Antibody Fv design against a CsbD family protein

The binder covers a surface of a CsbD family protein where helices rich in charged and polar residues meet short loops. The binder is an antibody Fv with a heavy chain (HC) and a light chain (LC), each numbered sequentially. Its residues carry a chain label, and unlabeled residues are the target's. Every structure and binding change here is computed rather than measured.

Target sequence: MNWDKIEGNWKQMKGDVKTRWGKLTDDQLDVIDGKREKLAGQLQESYGIGREEAEQQIKEFEDSSR

Starting design: VH: EVQLVESGGGLVKPGGSLRLSCAASGFTFSDFIMNWVRQAPGKGLEWVGRIQKKRFGAPTDYAAPVKGRFTISRDDSKNTLYLQMNSLKSEDTAVYYCTTKDFSDDRGYSKDYWGQGTLVTVSS VL: QSVLTQPPSVSGAPGQRVTISCTGSSSNIGRGAFVYWYQQLPGTAPKLIIYGNNKRPSGVPDRFSASKSGPSASLAITGLQAEDEADYYCQSLDASLGGVWVFGTGTKVTVL

At the outset, CDR-H2 lies against Glu45, CDR-H3 covers the loop from Gly48 to Gly50, and CDR-L1 faces Arg20 and the helix bearing Glu52, Glu53 and Gln56. Each trial modifies the best design so far, called the template.

The first trial makes LC F34N in CDR-L1, where the phenylalanine packs against Glu52, Glu53 and Gln56 and its backbone hydrogen-bonds to Glu53. Predicted binding after this edit is greatly reduced, and the template stays. The variant cannot be placed on the target with confidence, which suggests that the ring helps seat the Fv on this helix.

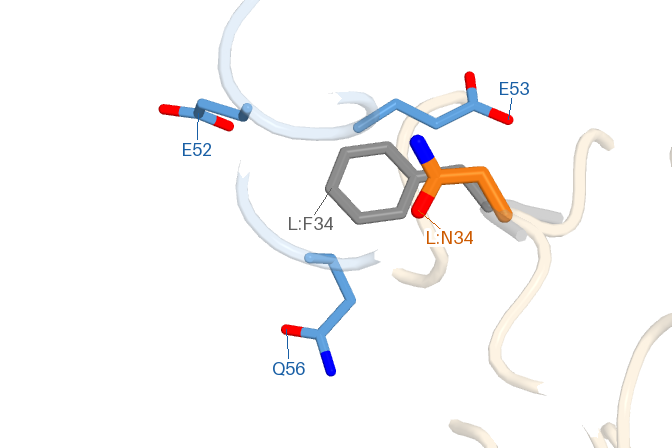
LC F34N near Glu52, Glu53 and Gln56, with the variant laid onto the template's pose, the old side chain gray, the new one orange and target residues blue. In every panel, a dashed line is a polar contact in that particular model; the description keeps to bonds found in a majority of the models.

LC A95L changes a CDR-L3 alanine that has no consistent contact with the target. Modeling suggests that the binder gains affinity, and the variant becomes the template. The leucine reaches Trp21 and Tyr47, and burying it against these aromatics probably outweighs the loss of a backbone hydrogen bond from LC Arg31 to Arg20.

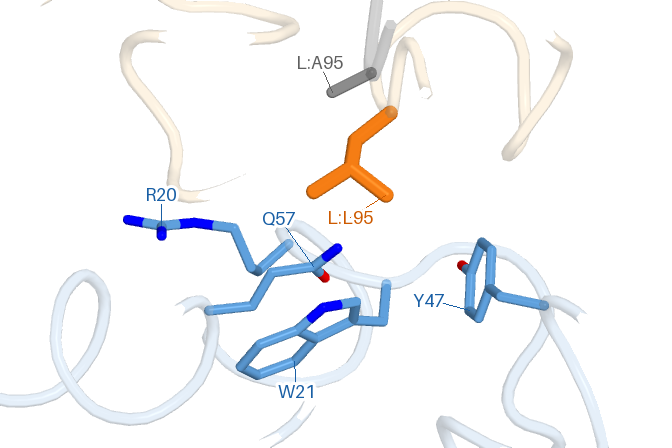
LC A95L with Arg20, Trp21, Tyr47 and Gln57.

HC Q52N shortens a CDR-H2 glutamine that hydrogen-bonds to the backbone of Glu45. Incorporating it is expected to leave affinity about the same, and it is not kept. Asparagine makes the same bond, so either amide seems able to reach.

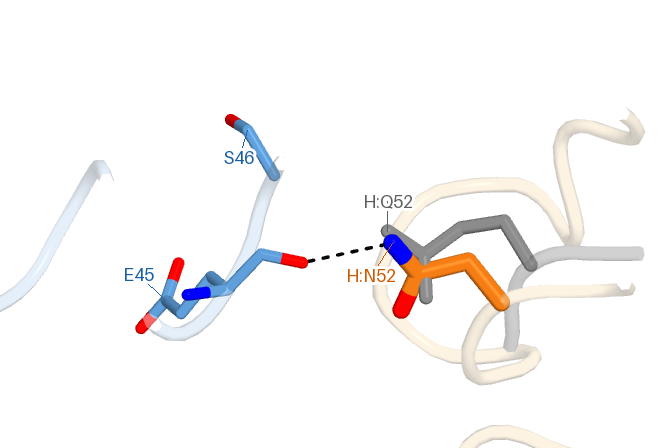
HC Q52N with Glu45 and Ser46.

LC G32R replaces a CDR-L1 glycine that only grazes Glu53, Gln56, Gln57 and Glu60. Applied to the template, it strongly disfavors binding in the prediction and is dropped. The arginine packs on Gln56 and Glu60, but LC Leu93 loses Tyr47 and LC Leu95 loses Trp21. A bulky side chain here may push the light chain out of position.

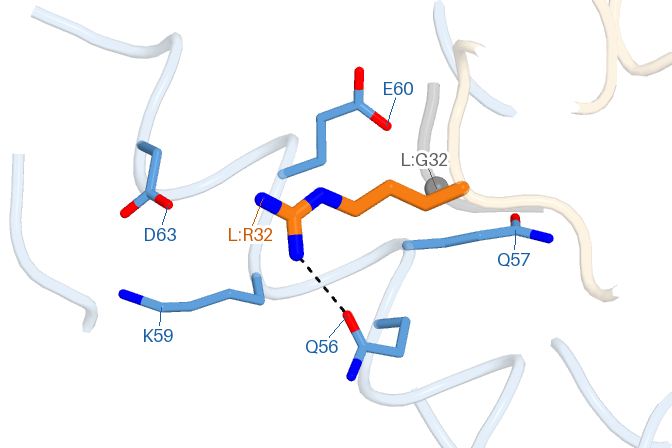
LC G32R with Gln56, Gln57, Lys59, Glu60 and Asp63.

Next door, LC A33S changes an alanine in faint contact with Glu53 and Gln57. Computed binding improves, and the edit joins the template. The serine hydrogen-bonds to Gln57, probably helping because it supplies a polar partner with little added bulk.

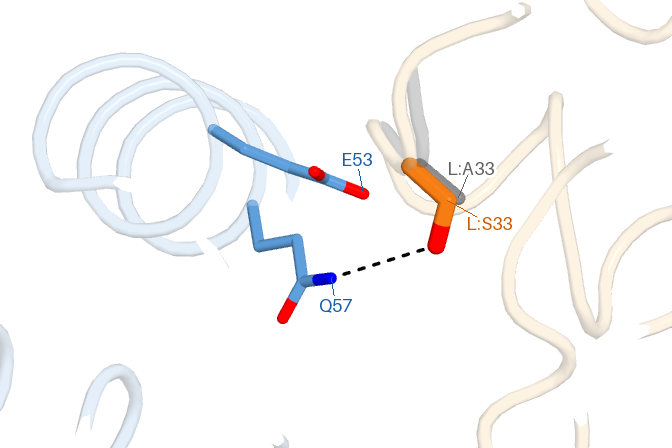
LC A33S with Glu53 and Gln57.

HC R107H alters a CDR-H3 arginine that just brushes Glu52. Modeling suggests that the binder retains its affinity, and the template is unchanged. Histidine makes the same marginal contact, so the side chain appears to contribute little.

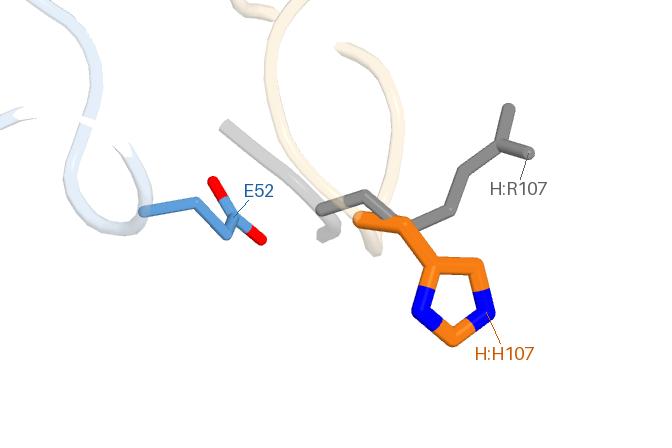
HC R107H with Glu52.

One trial combines LC F34I with LC G99R. The phenylalanine lies across Glu52, Glu53 and Gln56, while the CDR-L3 glycine lightly touches Tyr47. Incorporating both is predicted to reduce affinity sharply, and neither is kept. The isoleucine still packs on Glu53 and Gln56 but loses Glu52 and the backbone bond to Glu53. The arginine finds no stable partner, although HC Arg50 gains a bond to the Ser46 backbone. Losing the ring is a plausible cause, but the two edits cannot be separated.

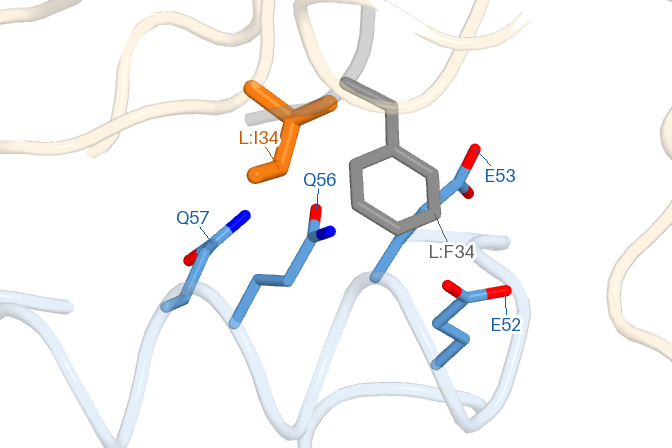
LC F34I with Glu52, Glu53, Gln56 and Gln57.

HC G108T adds a side chain to a CDR-H3 glycine with no lasting target contact. The edit favors binding in the model and is carried forward. The threonine only skims Glu52, but HC Asp106 gains a backbone-to-backbone hydrogen bond with Arg51. The benefit may be indirect, with threonine restricting the loop to a shape that fits.

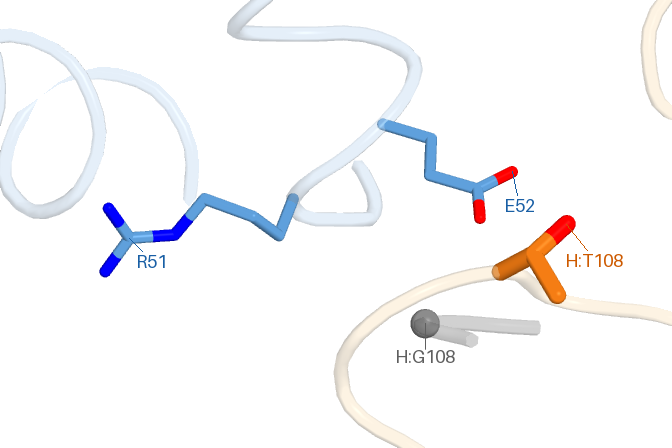
HC G108T with Arg51 and Glu52.

LC G32L returns to the glycine lying close to Glu53, Gln56, Gln57 and Glu60. Predicted binding is much reduced, so the template stands. Leucine packs on Gln56 and Glu60, and HC Tyr109 gains a bond to the Gly48 backbone, so the contacts alone do not explain the drop. Since leucine and arginine both fare poorly, limited room or a need for glycine's flexibility is a likelier reason than charge.

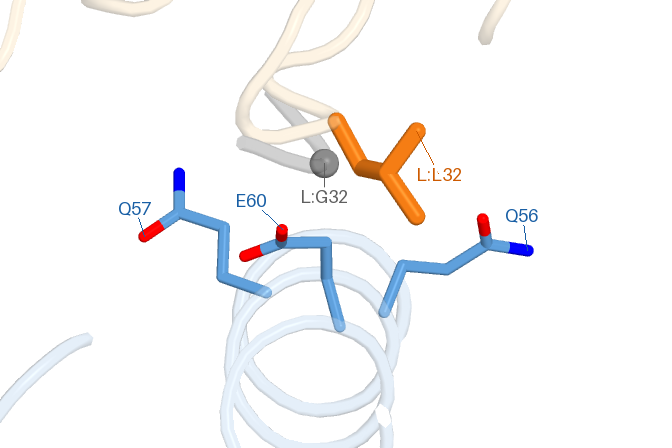
LC G32L with Gln56, Gln57 and Glu60.

Another trial pairs HC Q52N with LC R31A. The glutamine bonds to the Glu45 backbone, and the CDR-L1 arginine packs against Arg20, putting two positive charges together. Modeling suggests a gain in affinity, and both edits enter the template. The asparagine keeps the bond, while the alanine makes only glancing contacts. LC Leu95 now packs on Arg20, and HC Phe103 on Gly48. Because HC Q52N alone was neutral on an earlier template, relief of charge repulsion is the likelier source of the gain.

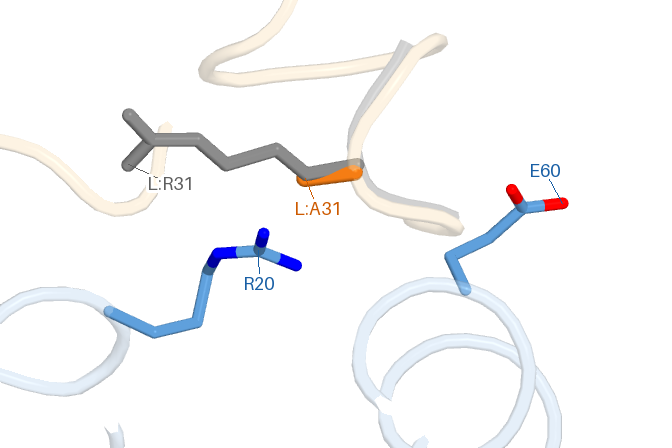
LC R31A with Arg20 and Glu60.

HC F103Y and LC A31Y come together. The CDR-H3 phenylalanine rests on Gly48, and the alanine grazes Arg20, Gln56, Gln57 and Glu60. Incorporating them is not expected to alter affinity appreciably, and neither is adopted. HC Tyr103 loosens from Gly48 while LC Tyr31 packs on Arg20. These effects may cancel, or both may be small.

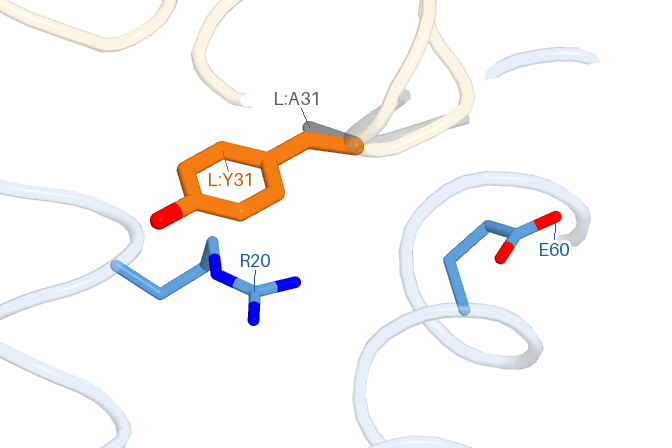
LC A31Y with Arg20 and Glu60.

HC Y109W is tried with LC L95H. The CDR-H3 tyrosine packs on Ile49 and Gly50 and hydrogen-bonds to their backbone, while the leucine contacts Arg20, Trp21, Tyr47 and Gln57. Applied to the template, the pair disfavors modeled binding and is set aside. The tryptophan holds no steady contact, and HC Arg107 loses a backbone bond to Arg51, though HC Phe103 picks up Ile49 and Gly50. The histidine keeps Tyr47 and bonds to Gln57 but gives up Arg20 and Trp21. Either edit could account for the decline.

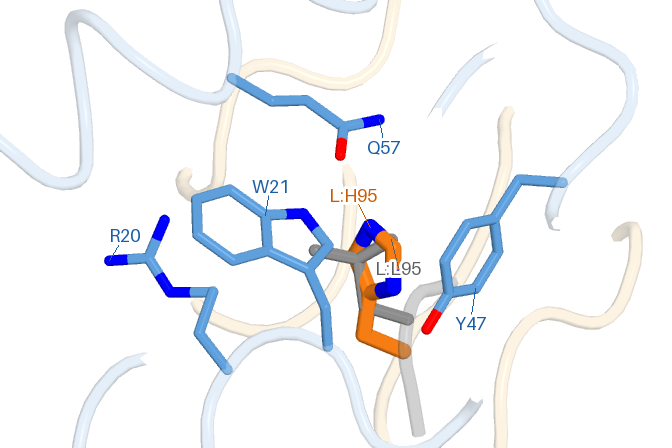
LC L95H with Arg20, Trp21, Tyr47 and Gln57.

LC F34R puts a positive charge in place of the ring on Glu52, Glu53 and Gln56. Computed binding falls steeply, and the phenylalanine stays. The arginine forms a salt bridge with Glu52 and keeps its hold on Glu53, but loses Gln56. In CDR-H3, HC Phe103 gains packing, while HC Asp106, HC Arg107 and HC Tyr109 each lose a contact. Taken with the asparagine and isoleucine variants, this suggests that a broad, flat ring matters more here than complementary charge.

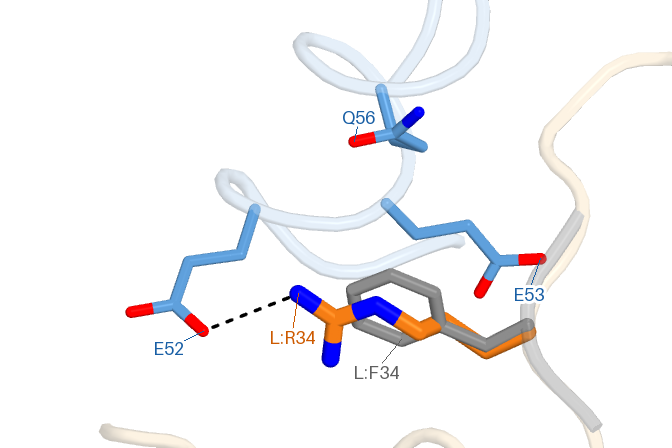
LC F34R with Glu52, Glu53 and Gln56.

HC R107Y replaces an arginine that now makes backbone-to-backbone bonds with Arg51 and Glu52 and packs on Arg51 despite their like charges. Modeling suggests that affinity is retained, and the template is left as it is. The tyrosine merely brushes Glu52, and HC Tyr109 loses its bond to Gly50. Reduced repulsion may offset these losses, and as with histidine, the position seems tolerant.

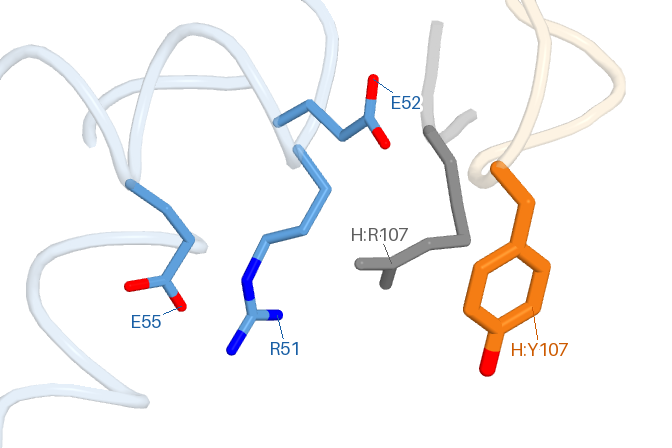
HC R107Y with Arg51, Glu52 and Glu55.

HC F56Y accompanies LC G32H. The CDR-H2 phenylalanine packs on Glu45, and the glycine sits lightly against Glu53, Gln56, Gln57 and Glu60. Incorporating both is predicted to lower affinity greatly, and they are discarded. The tyrosine still packs on Glu45, and the histidine contacts Gln56 and bonds to Glu60, but CDR-H3 loses contacts with Gln44 and Gly50. The histidine is the likelier cause, given the other replacements of this glycine, though it is not tested alone.

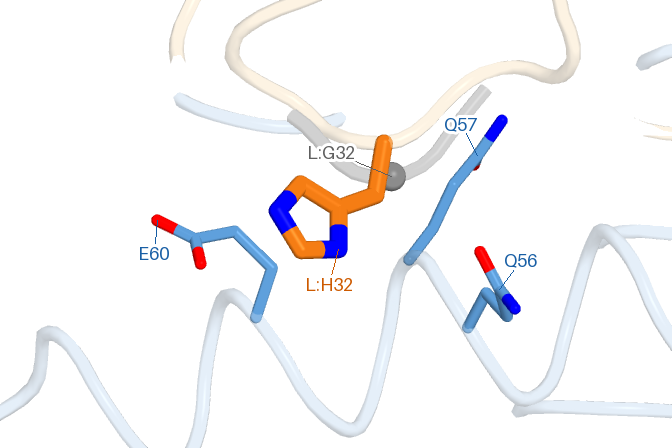
LC G32H with Gln56, Gln57 and Glu60.

The best design carries HC Q52N, HC G108T, LC R31A, LC A33S and LC A95L. It is predicted to bind far better than the starting design, with a confidently modeled interface.

Final design: VH: EVQLVESGGGLVKPGGSLRLSCAASGFTFSDFIMNWVRQAPGKGLEWVGRINKKRFGAPTDYAAPVKGRFTISRDDSKNTLYLQMNSLKSEDTAVYYCTTKDFSDDRTYSKDYWGQGTLVTVSS VL: QSVLTQPPSVSGAPGQRVTISCTGSSSNIGAGSFVYWYQQLPGTAPKLIIYGNNKRPSGVPDRFSASKSGPSASLAITGLQAEDEADYYCQSLDLSLGGVWVFGTGTKVTVL

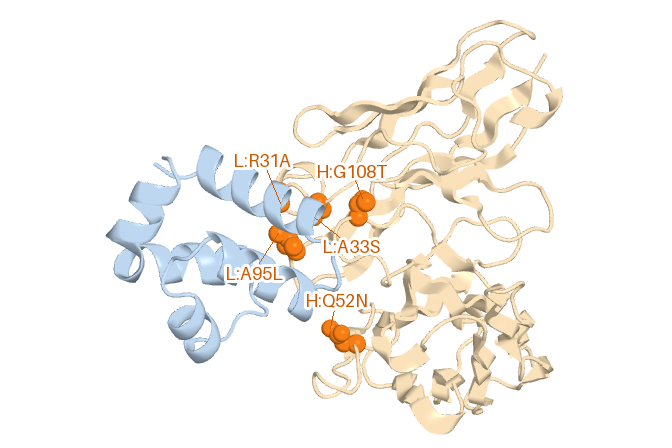
The whole final complex, with the target pale blue, the binder pale orange and the side chains that differ from the start as orange spheres.

On this target, the predictions favor an aromatic ring at LC 34 across Glu52, Glu53 and Gln56, a hydrophobic side chain at LC 95 against Trp21 and Tyr47, and a small hydrogen-bonding one at LC 33 for Gln57. They favor threonine over glycine at HC 108, in a CDR-H3 that bonds to the target's backbone and probably benefits from HC Tyr109 on Ile49 and Gly50. Either amide serves at HC 52, and HC 107 accepts varied side chains. Salt bridges from HC Asp61 to Lys23 and LC Lys55 to Glu52 persist but are untested. The predictions argue against bulk in place of LC Gly32, against trading the LC Phe34 ring for a salt bridge, and probably against a positive charge at LC 31 beside Arg20.